Q: A leucine on one of the target's helices lies against both the first and second helices of a 78-residue minibinder. The target is a lytic transglycosylase from Salinicola.

Its sequence is: MRFMRDVEMIGSGRYPLRVRLAWGAHVSDAFVDALFALAARFGWSLDHVNWLMACMAFETGRTFDPAVRNAAGSGATGLIQFMPLTARGLGTTTDALAAMTAVEQLAFVEDYFRPYHRRISTLPDMYLAILLPAYVGRPGGAVLFTEGRVSYRQNAGLDADNDGRITKDEAAQRVQEMLIEGLRPAHARDVWQEEVAA

The starting binder is: NREEFEKLLLETKDKFEKVMKELKEAESKDSDATPEEIEELAEKASALYFELAKAFHFLAAKFGPEFKEEHPEVEELL

Computed backbone of the complex, before any changes:
């Protein structure tokens, strides 16, 4: 017999999957449930879910605190460091976002990603949707910052080959490292989810 | 409320341009600015760059491609 036990029920297209959620040890059960519901609405894969978790870990300094503020005076707030003008465009404010639970704030994370969600196919796409959305869907070698510009100057440590240019892939390297860290047993969570058609 | 968003965007543009001018002046050979003062200005300029870029691209996604075409002065800085 070539059947694996429990894998031959294909007619409905649904069966439980055990998945490893990067940074899953740092969030509540309700957050996990809301996160996978968001992913189902977007038709996002498990890879997308883990890319988003890595981005939120990076943006919050691993805390997932919906109230975390950037010290630079920009007012950037919460799970994806919503800018004040962005928050207003979503029908809220950074003060209101900071008063939400992390679960409540995920609704605004979903609204933020809605214009981009079909074009996100890599971790650099996920991160650039937050950092510089114009680069979503562009090749990993697309140049973001060039020597002589202040954006390059303050990010020069990201220029891996020291050629005076910082590419999309290079800018996302810190988030790639965050993903790897989040998958370690100390940070990850194994969860059971129904597989849905993409 | 598009006019309100355009006003805030252009205010951010003006702040960025001002800090970039201050940075350029601080880096001139006639300047007394310390390396620490120059770094603070560069950090501020970089923060304003990202604030401007994120806001501009989000608003272009919200209001459509004509929004981007109506603000070439912002796109040019980015």
């Amino acid at each position: 017999m070539r059947f694996m036990r429990d894998v031959e029920m294909i007619g409905s297209g649904r069966y439980p999957l055990r998945v490893r959620l990067a940074w899953g040890a740092h969030v509540s059960d309700a957050f996990v449930d809301a996160l996978f519901a968001l992913a189902a609405r977007f038709g996002w894969s498990l890879d997308h879910v883990n890319w988003l978790m890595a981005c939120m870990a990076f943006e919050t300094g691993r805390t997932f605190d919906p109230a975390v503020r950037n010290a630079a005076g920009s007012g950037a707030t919460g799970l994806i460091q919503f800018m004040p003008l962005t928050a207003r465009g979503l029908g809220t404010t950074t003060d209101a976002l900071a008063a939400m639970t992390a679960v409540e704030q995920l609704a605004f994370v979903e609204d933020y990603f809605r214009p981009y969600h079909r074009r996100i196919s890599t971790l650099p796409d996920m991160y650039l949707a937050i950092l510089l959305p114009a680069y979503v869907g562009r090749p990993g070698g697309a140049v973001l910052f060039t020597e002589g510009r202040v954006s390059y100057r303050q990010n020069a440590g990201l220029d891996a080959d020291n050629d005076g240019r910082i590419t999309k892939d290079e800018a996302a390297q810190r988030v790639q490292e965050m993903l790897i860290e989040g998958l370690r047993p100390a940070h990850a969570r194994d969860v059971w989810q129904e597989e849905v058609a993409a | 409320n598009r006019e309100e968003f355009e006003k805030l965007l252009l205010e951010t543009k003006d702040k960025f341009e001002k800090v970039m001018k201050e940075l350029k002046e601080a880096e001139s050979k006639d300047s007394d600015a310390t390396p620490e003062e120059i770094e603070e200005l560069a950090e501020k300029a970089s923060a304003l760059y990202f604030e401007l870029a994120k806001a501009f691209h989000f608003l272009a996604a919200k209001f459509g491609p004509e929004f981007k075409e109506e603000h070439p002065e912002v796109e040019e800085l980015l």

How do the two fit together?

A: The structures here are predictions, and every change in binding is a model's assessment of them, with nothing measured. That leucine is target L85, touched by binder F5, L8, A55 and L59. The binder's second helix supplies most of the interface, running from target R153 and Q154, past L131 and P133, to Y116.

Q: What does A42→I do in the binder's second helix?

A: It is predicted to be harmless, with no real gain. Alanine rests against target R153 and Q154. The larger isoleucine touches only R153, and binder E39 loses its hydrogen bond to Q154. The extra bulk finds no new partner, so the start remains the best design so far.

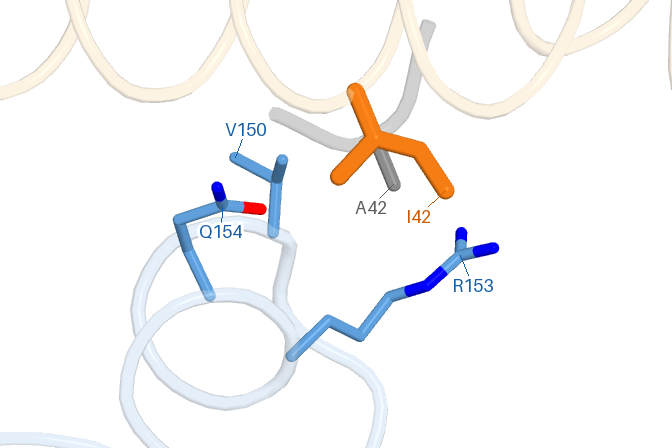
Binder A42→I beside target V150, R153 and Q154, with the old side chain gray, the new one orange and target residues blue. Each close-up shows one of several predicted models, with close polar atoms joined by dashes; the text follows the consensus of the predictions, so the two can differ.

Q: And F58→S, farther along that helix?

A: The predicted effect is neutral. Phenylalanine lies against target T86, G89, L90 and Y112. Serine gives up that packing but forms a hydrogen bond to target Y116, which binder H57 now touches too. The new contacts may offset the loss of the ring. F58 stays.

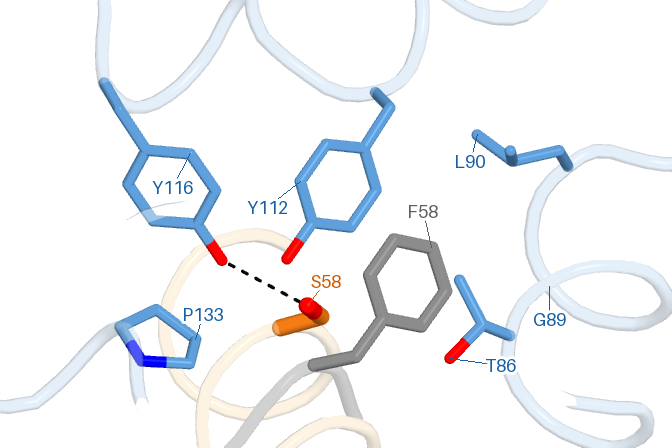
Binder F58→S with target T86, G89, L90, Y112, Y116 and P133.

Q: How does A47→I fare, also in the second helix?

A: This mutation is predicted to be helpful. Alanine only grazes target A72, whereas isoleucine reaches S74 in the same loop. Binder E51 also gains a hydrogen bond to the backbone of target L85, although binder F5 loses contact with L85 and binder L77 loses its backbone hydrogen bond to target R149. The longer side chain probably fills space that alanine leaves open. This becomes the best design so far.

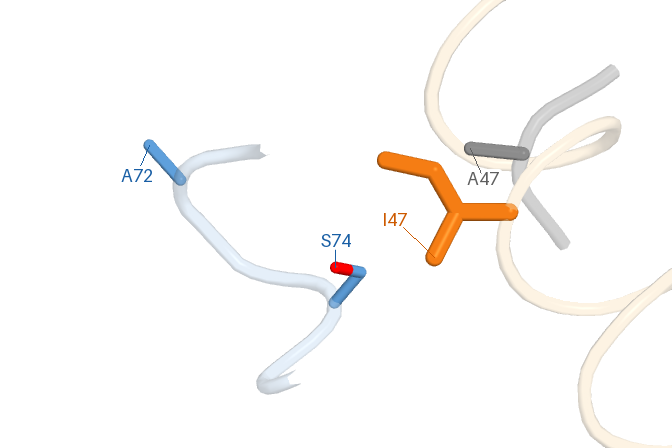
Binder A47→I near target A72 and S74.

Q: With I47 in place, what about E27→Y in the first helix?

A: It is predicted to make little difference. Glutamate's salt bridge to target R153 becomes a hydrogen bond from tyrosine, while binder E39 takes up a salt bridge with R153. The arginine still has an acidic partner, which may explain the even result. The mutation is not kept.

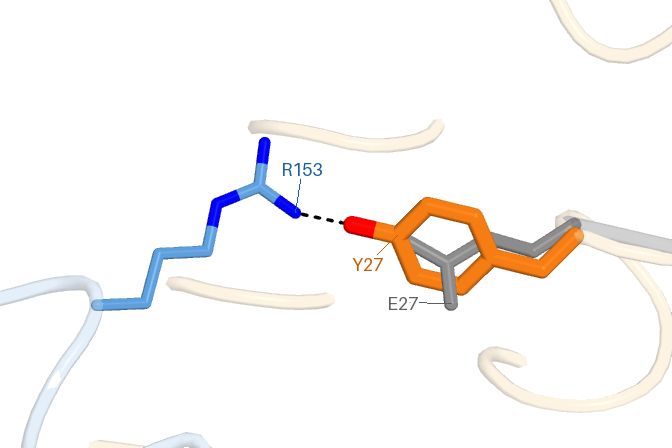
Binder E27→Y next to target R153.

Q: What happens with A61→F in the second helix?

A: The prediction is that it is harmless. Alanine already touches target P115, and phenylalanine touches the same proline without adding a partner. There seems to be room for a ring but little reward, so A61 stays.

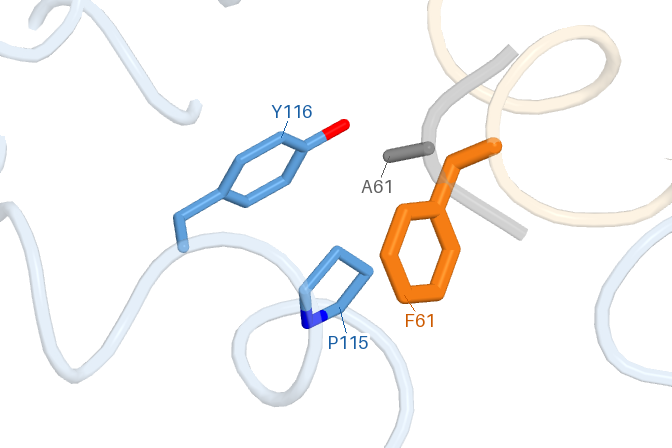
Binder A61→F with target P115 and Y116.

Q: And H57→F, one turn back?

A: This is also predicted to be neutral. Either ring sits against target P133 and A134, suggesting that histidine's polar atoms are not essential there. Binder K62 gains a hydrogen bond to the backbone of target G89, without an overall benefit. H57 is retained.

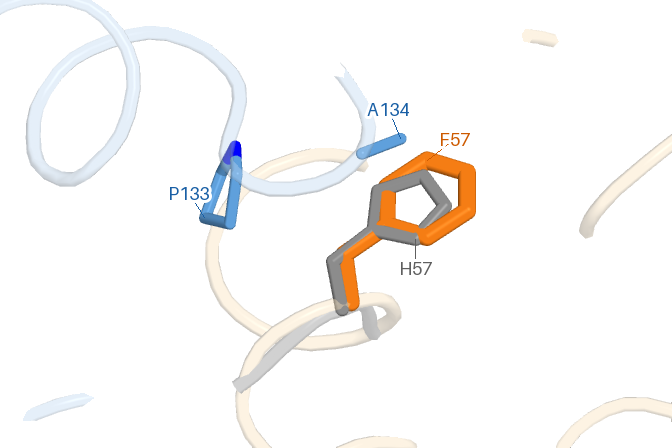
Binder H57→F beside target P133 and A134.

Q: What about H57→R at the same position?

A: Arginine is predicted to be harmless too. It keeps the contacts with target P133 and A134 but brings its positive charge near target R119. Meanwhile, the backbone of binder L77 regains its hydrogen bond to target R149. Any repulsion appears to be small or compensated, and the best design so far still carries only A47→I.

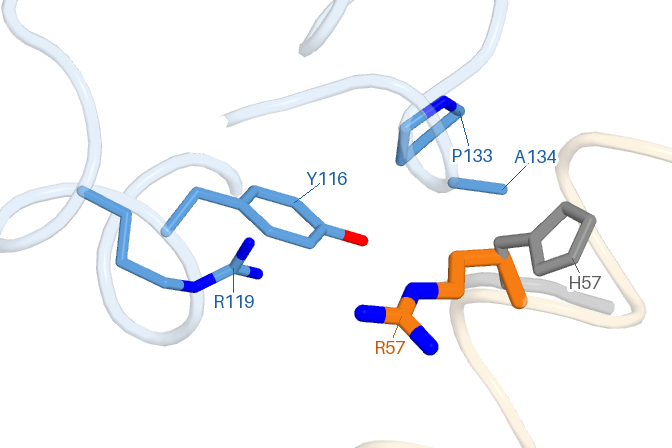
Binder H57→R with target Y116, R119, P133 and A134.

Q: What does K54→I do in the second helix?

A: It is predicted to be very helpful. In the best design so far, lysine touches only target L131. Isoleucine fits against Y112, L131 and P133, and binder F58 gains contact with target P115, amid some gains and losses around the first helix. A tyrosine, a leucine and a proline make a largely nonpolar surface, which plausibly suits a compact hydrocarbon much better than a flexible, charged side chain. I54 is carried forward with I47.

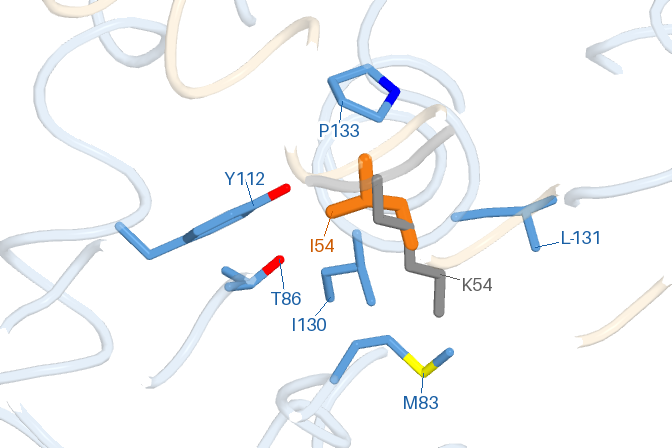
Binder K54→I among target M83, T86, Y112, I130, L131 and P133.

Q: How about E51→W, a turn earlier?

A: That is predicted to be severely harmful. Glutamate lies against target M83 and L85 and forms a hydrogen bond to the L85 backbone. With tryptophan, the binder cannot be placed reliably, so its new contacts are unknown. The bulky ring may not fit, and it cannot accept a hydrogen bond as glutamate does, but that explanation is an inference. E51 stays.

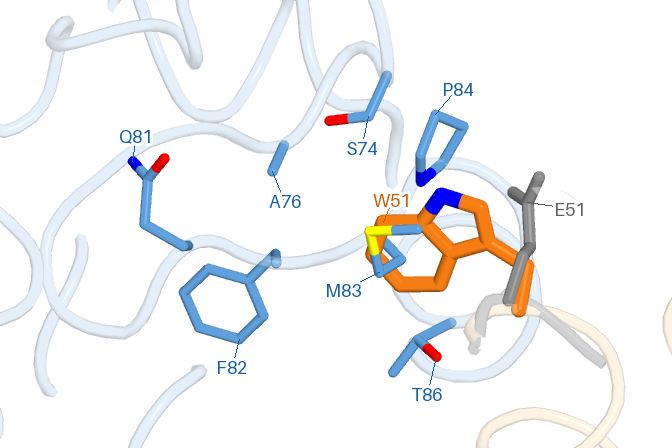
Binder E51→W, laid onto the earlier design's pose, with target S74, A76, Q81, F82, M83, P84 and T86.

Q: What does I54→L do?

A: It is predicted to be very harmful, although the two side chains are isomers. Leucine keeps target P133 and picks up M83, but loses Y112 and L131. Binder A61 also loses contact with target Y116. Since both lysine and leucine fare much worse than isoleucine, being nonpolar is apparently not enough, and branching close to the backbone may be what fits this surface. I54 remains.

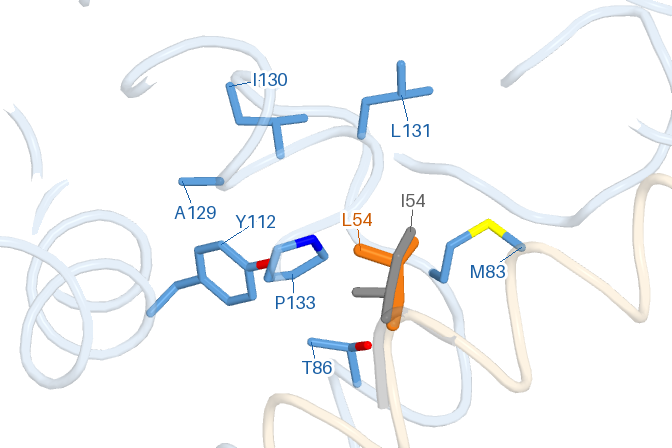
Binder I54→L among target M83, T86, Y112, L131 and P133.

Q: And F5→L, near the start of the first helix?

A: The model predicts a helpful change. Phenylalanine touches target L85 and G89, while leucine touches R88 and G89. Binder L9 now meets target L85 and binder F58 reaches G89, though binder A61 loses target Y116. The smaller side chain may let its neighbors settle against this target helix. L5 joins I47 and I54 in the best design so far.

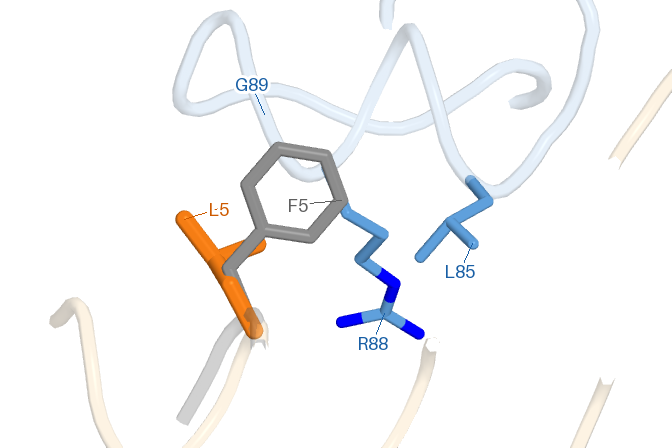
Binder F5→L beside target L85, R88 and G89.

Q: What comes of A55→V in the second helix?

A: It is predicted to be harmful. Valine keeps alanine's contact with target L85 and adds T86, but contacts disappear elsewhere: binder L8 with target R88, binder L9 with target L85, and binder E51 with target P84. The added bulk probably nudges a snug region apart, costing more than it gains. A55 is kept.

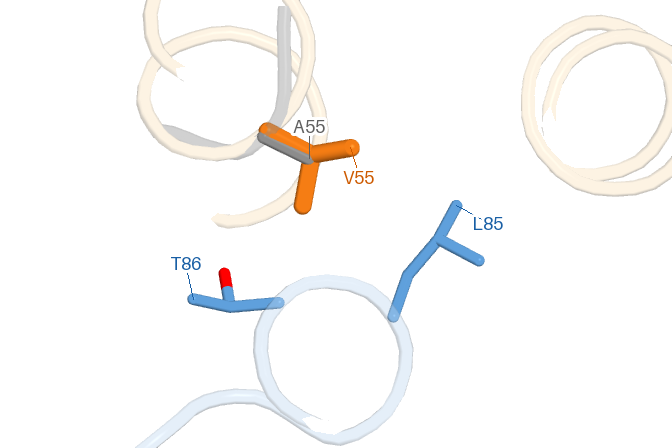
Binder A55→V next to target L85 and T86.

Q: How does A61→W compare with the best design so far?

A: Its predicted effect is neutral. Tryptophan keeps the contact with target P115 and extends to R114, while the backbone of binder F58 loses a hydrogen bond to target Y116. As with phenylalanine here, a large ring is accommodated without a clear advantage, so alanine stays.

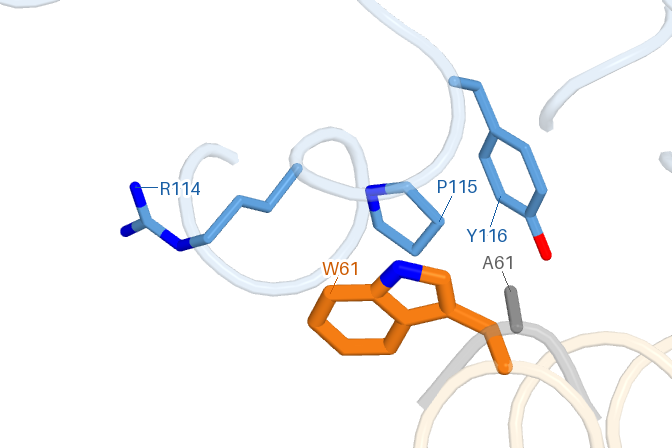
Binder A61→W with target R114, P115 and Y116.

Q: What about A45→V, earlier in the second helix?

A: It is predicted to be harmless. Both side chains rest on target V150. Binder Y49 shifts from target S151 to L132, while binder M20 loses target V150 and binder A42 loses target R153. The contacts alone do not explain why those losses cost so little. The mutation is not carried forward.

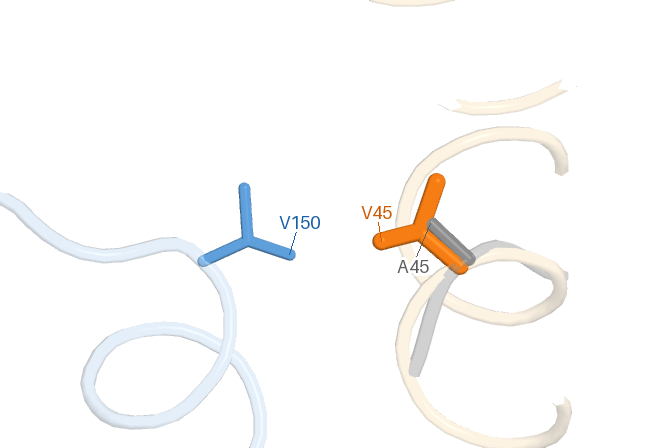
Binder A45→V beside target V150.

Q: And L77→F, in the binder's fourth helix?

A: The prediction is essentially unchanged. Leucine only brushes target R149, and phenylalanine makes no consistent contact with the target. This side chain seems too peripheral to matter much, and L77 stays.

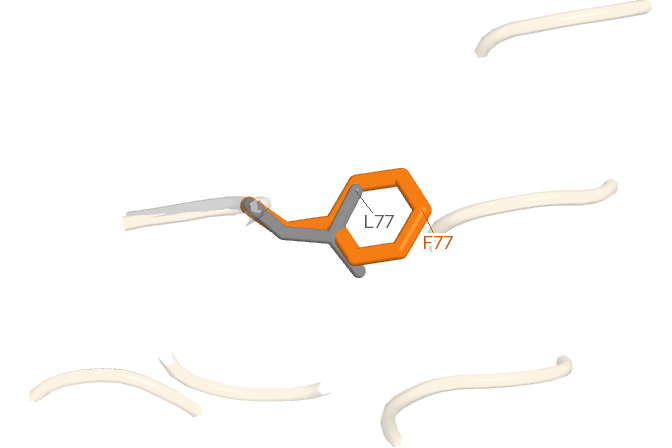
Binder L77→F, with no target residue close enough to be drawn.

Q: Which design is best overall?

A: The one carrying F5→L + A47→I + K54→I. It is predicted to bind far better than the start, and its interface is modelled with confidence.

Its sequence is: NREELEKLLLETKDKFEKVMKELKEAESKDSDATPEEIEELAEKASILYFELAIAFHFLAAKFGPEFKEEHPEVEELL

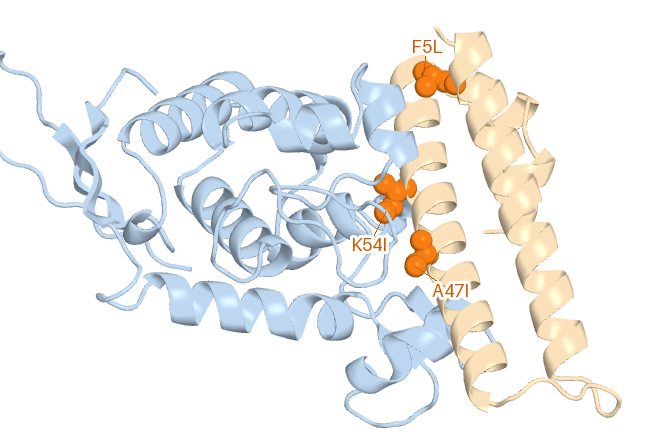
The whole final complex, with the target pale blue, the binder pale orange and the side chains of F5→L + A47→I + K54→I as orange spheres.

Q: What does this target want from a binder?

A: The predictions favor a helix with closely fitted nonpolar side chains. The clearest preference is for isoleucine at binder position 54, against target Y112, L131 and P133. They also favor isoleucine at binder 47, reaching target A72 and S74, and leucine at binder 5, beside target R88 and G89. Near target L85, they favor keeping binder E51, with its hydrogen bond to the target backbone, and the small binder A55.

Binder F50 covers target L131, L132 and F145, though no mutation tests it. Polar contacts flank the packing, with binder E27, E39 and K62 meeting target R153, Q154 and the G89 backbone, respectively.

The predictions argue against lysine or leucine at binder 54, tryptophan at 51 and valine at 55. The substitutions at binder 27, 57 and 58 are tolerated, and added bulk at 42, 45, 61 or 77 brings no expected gain in binding.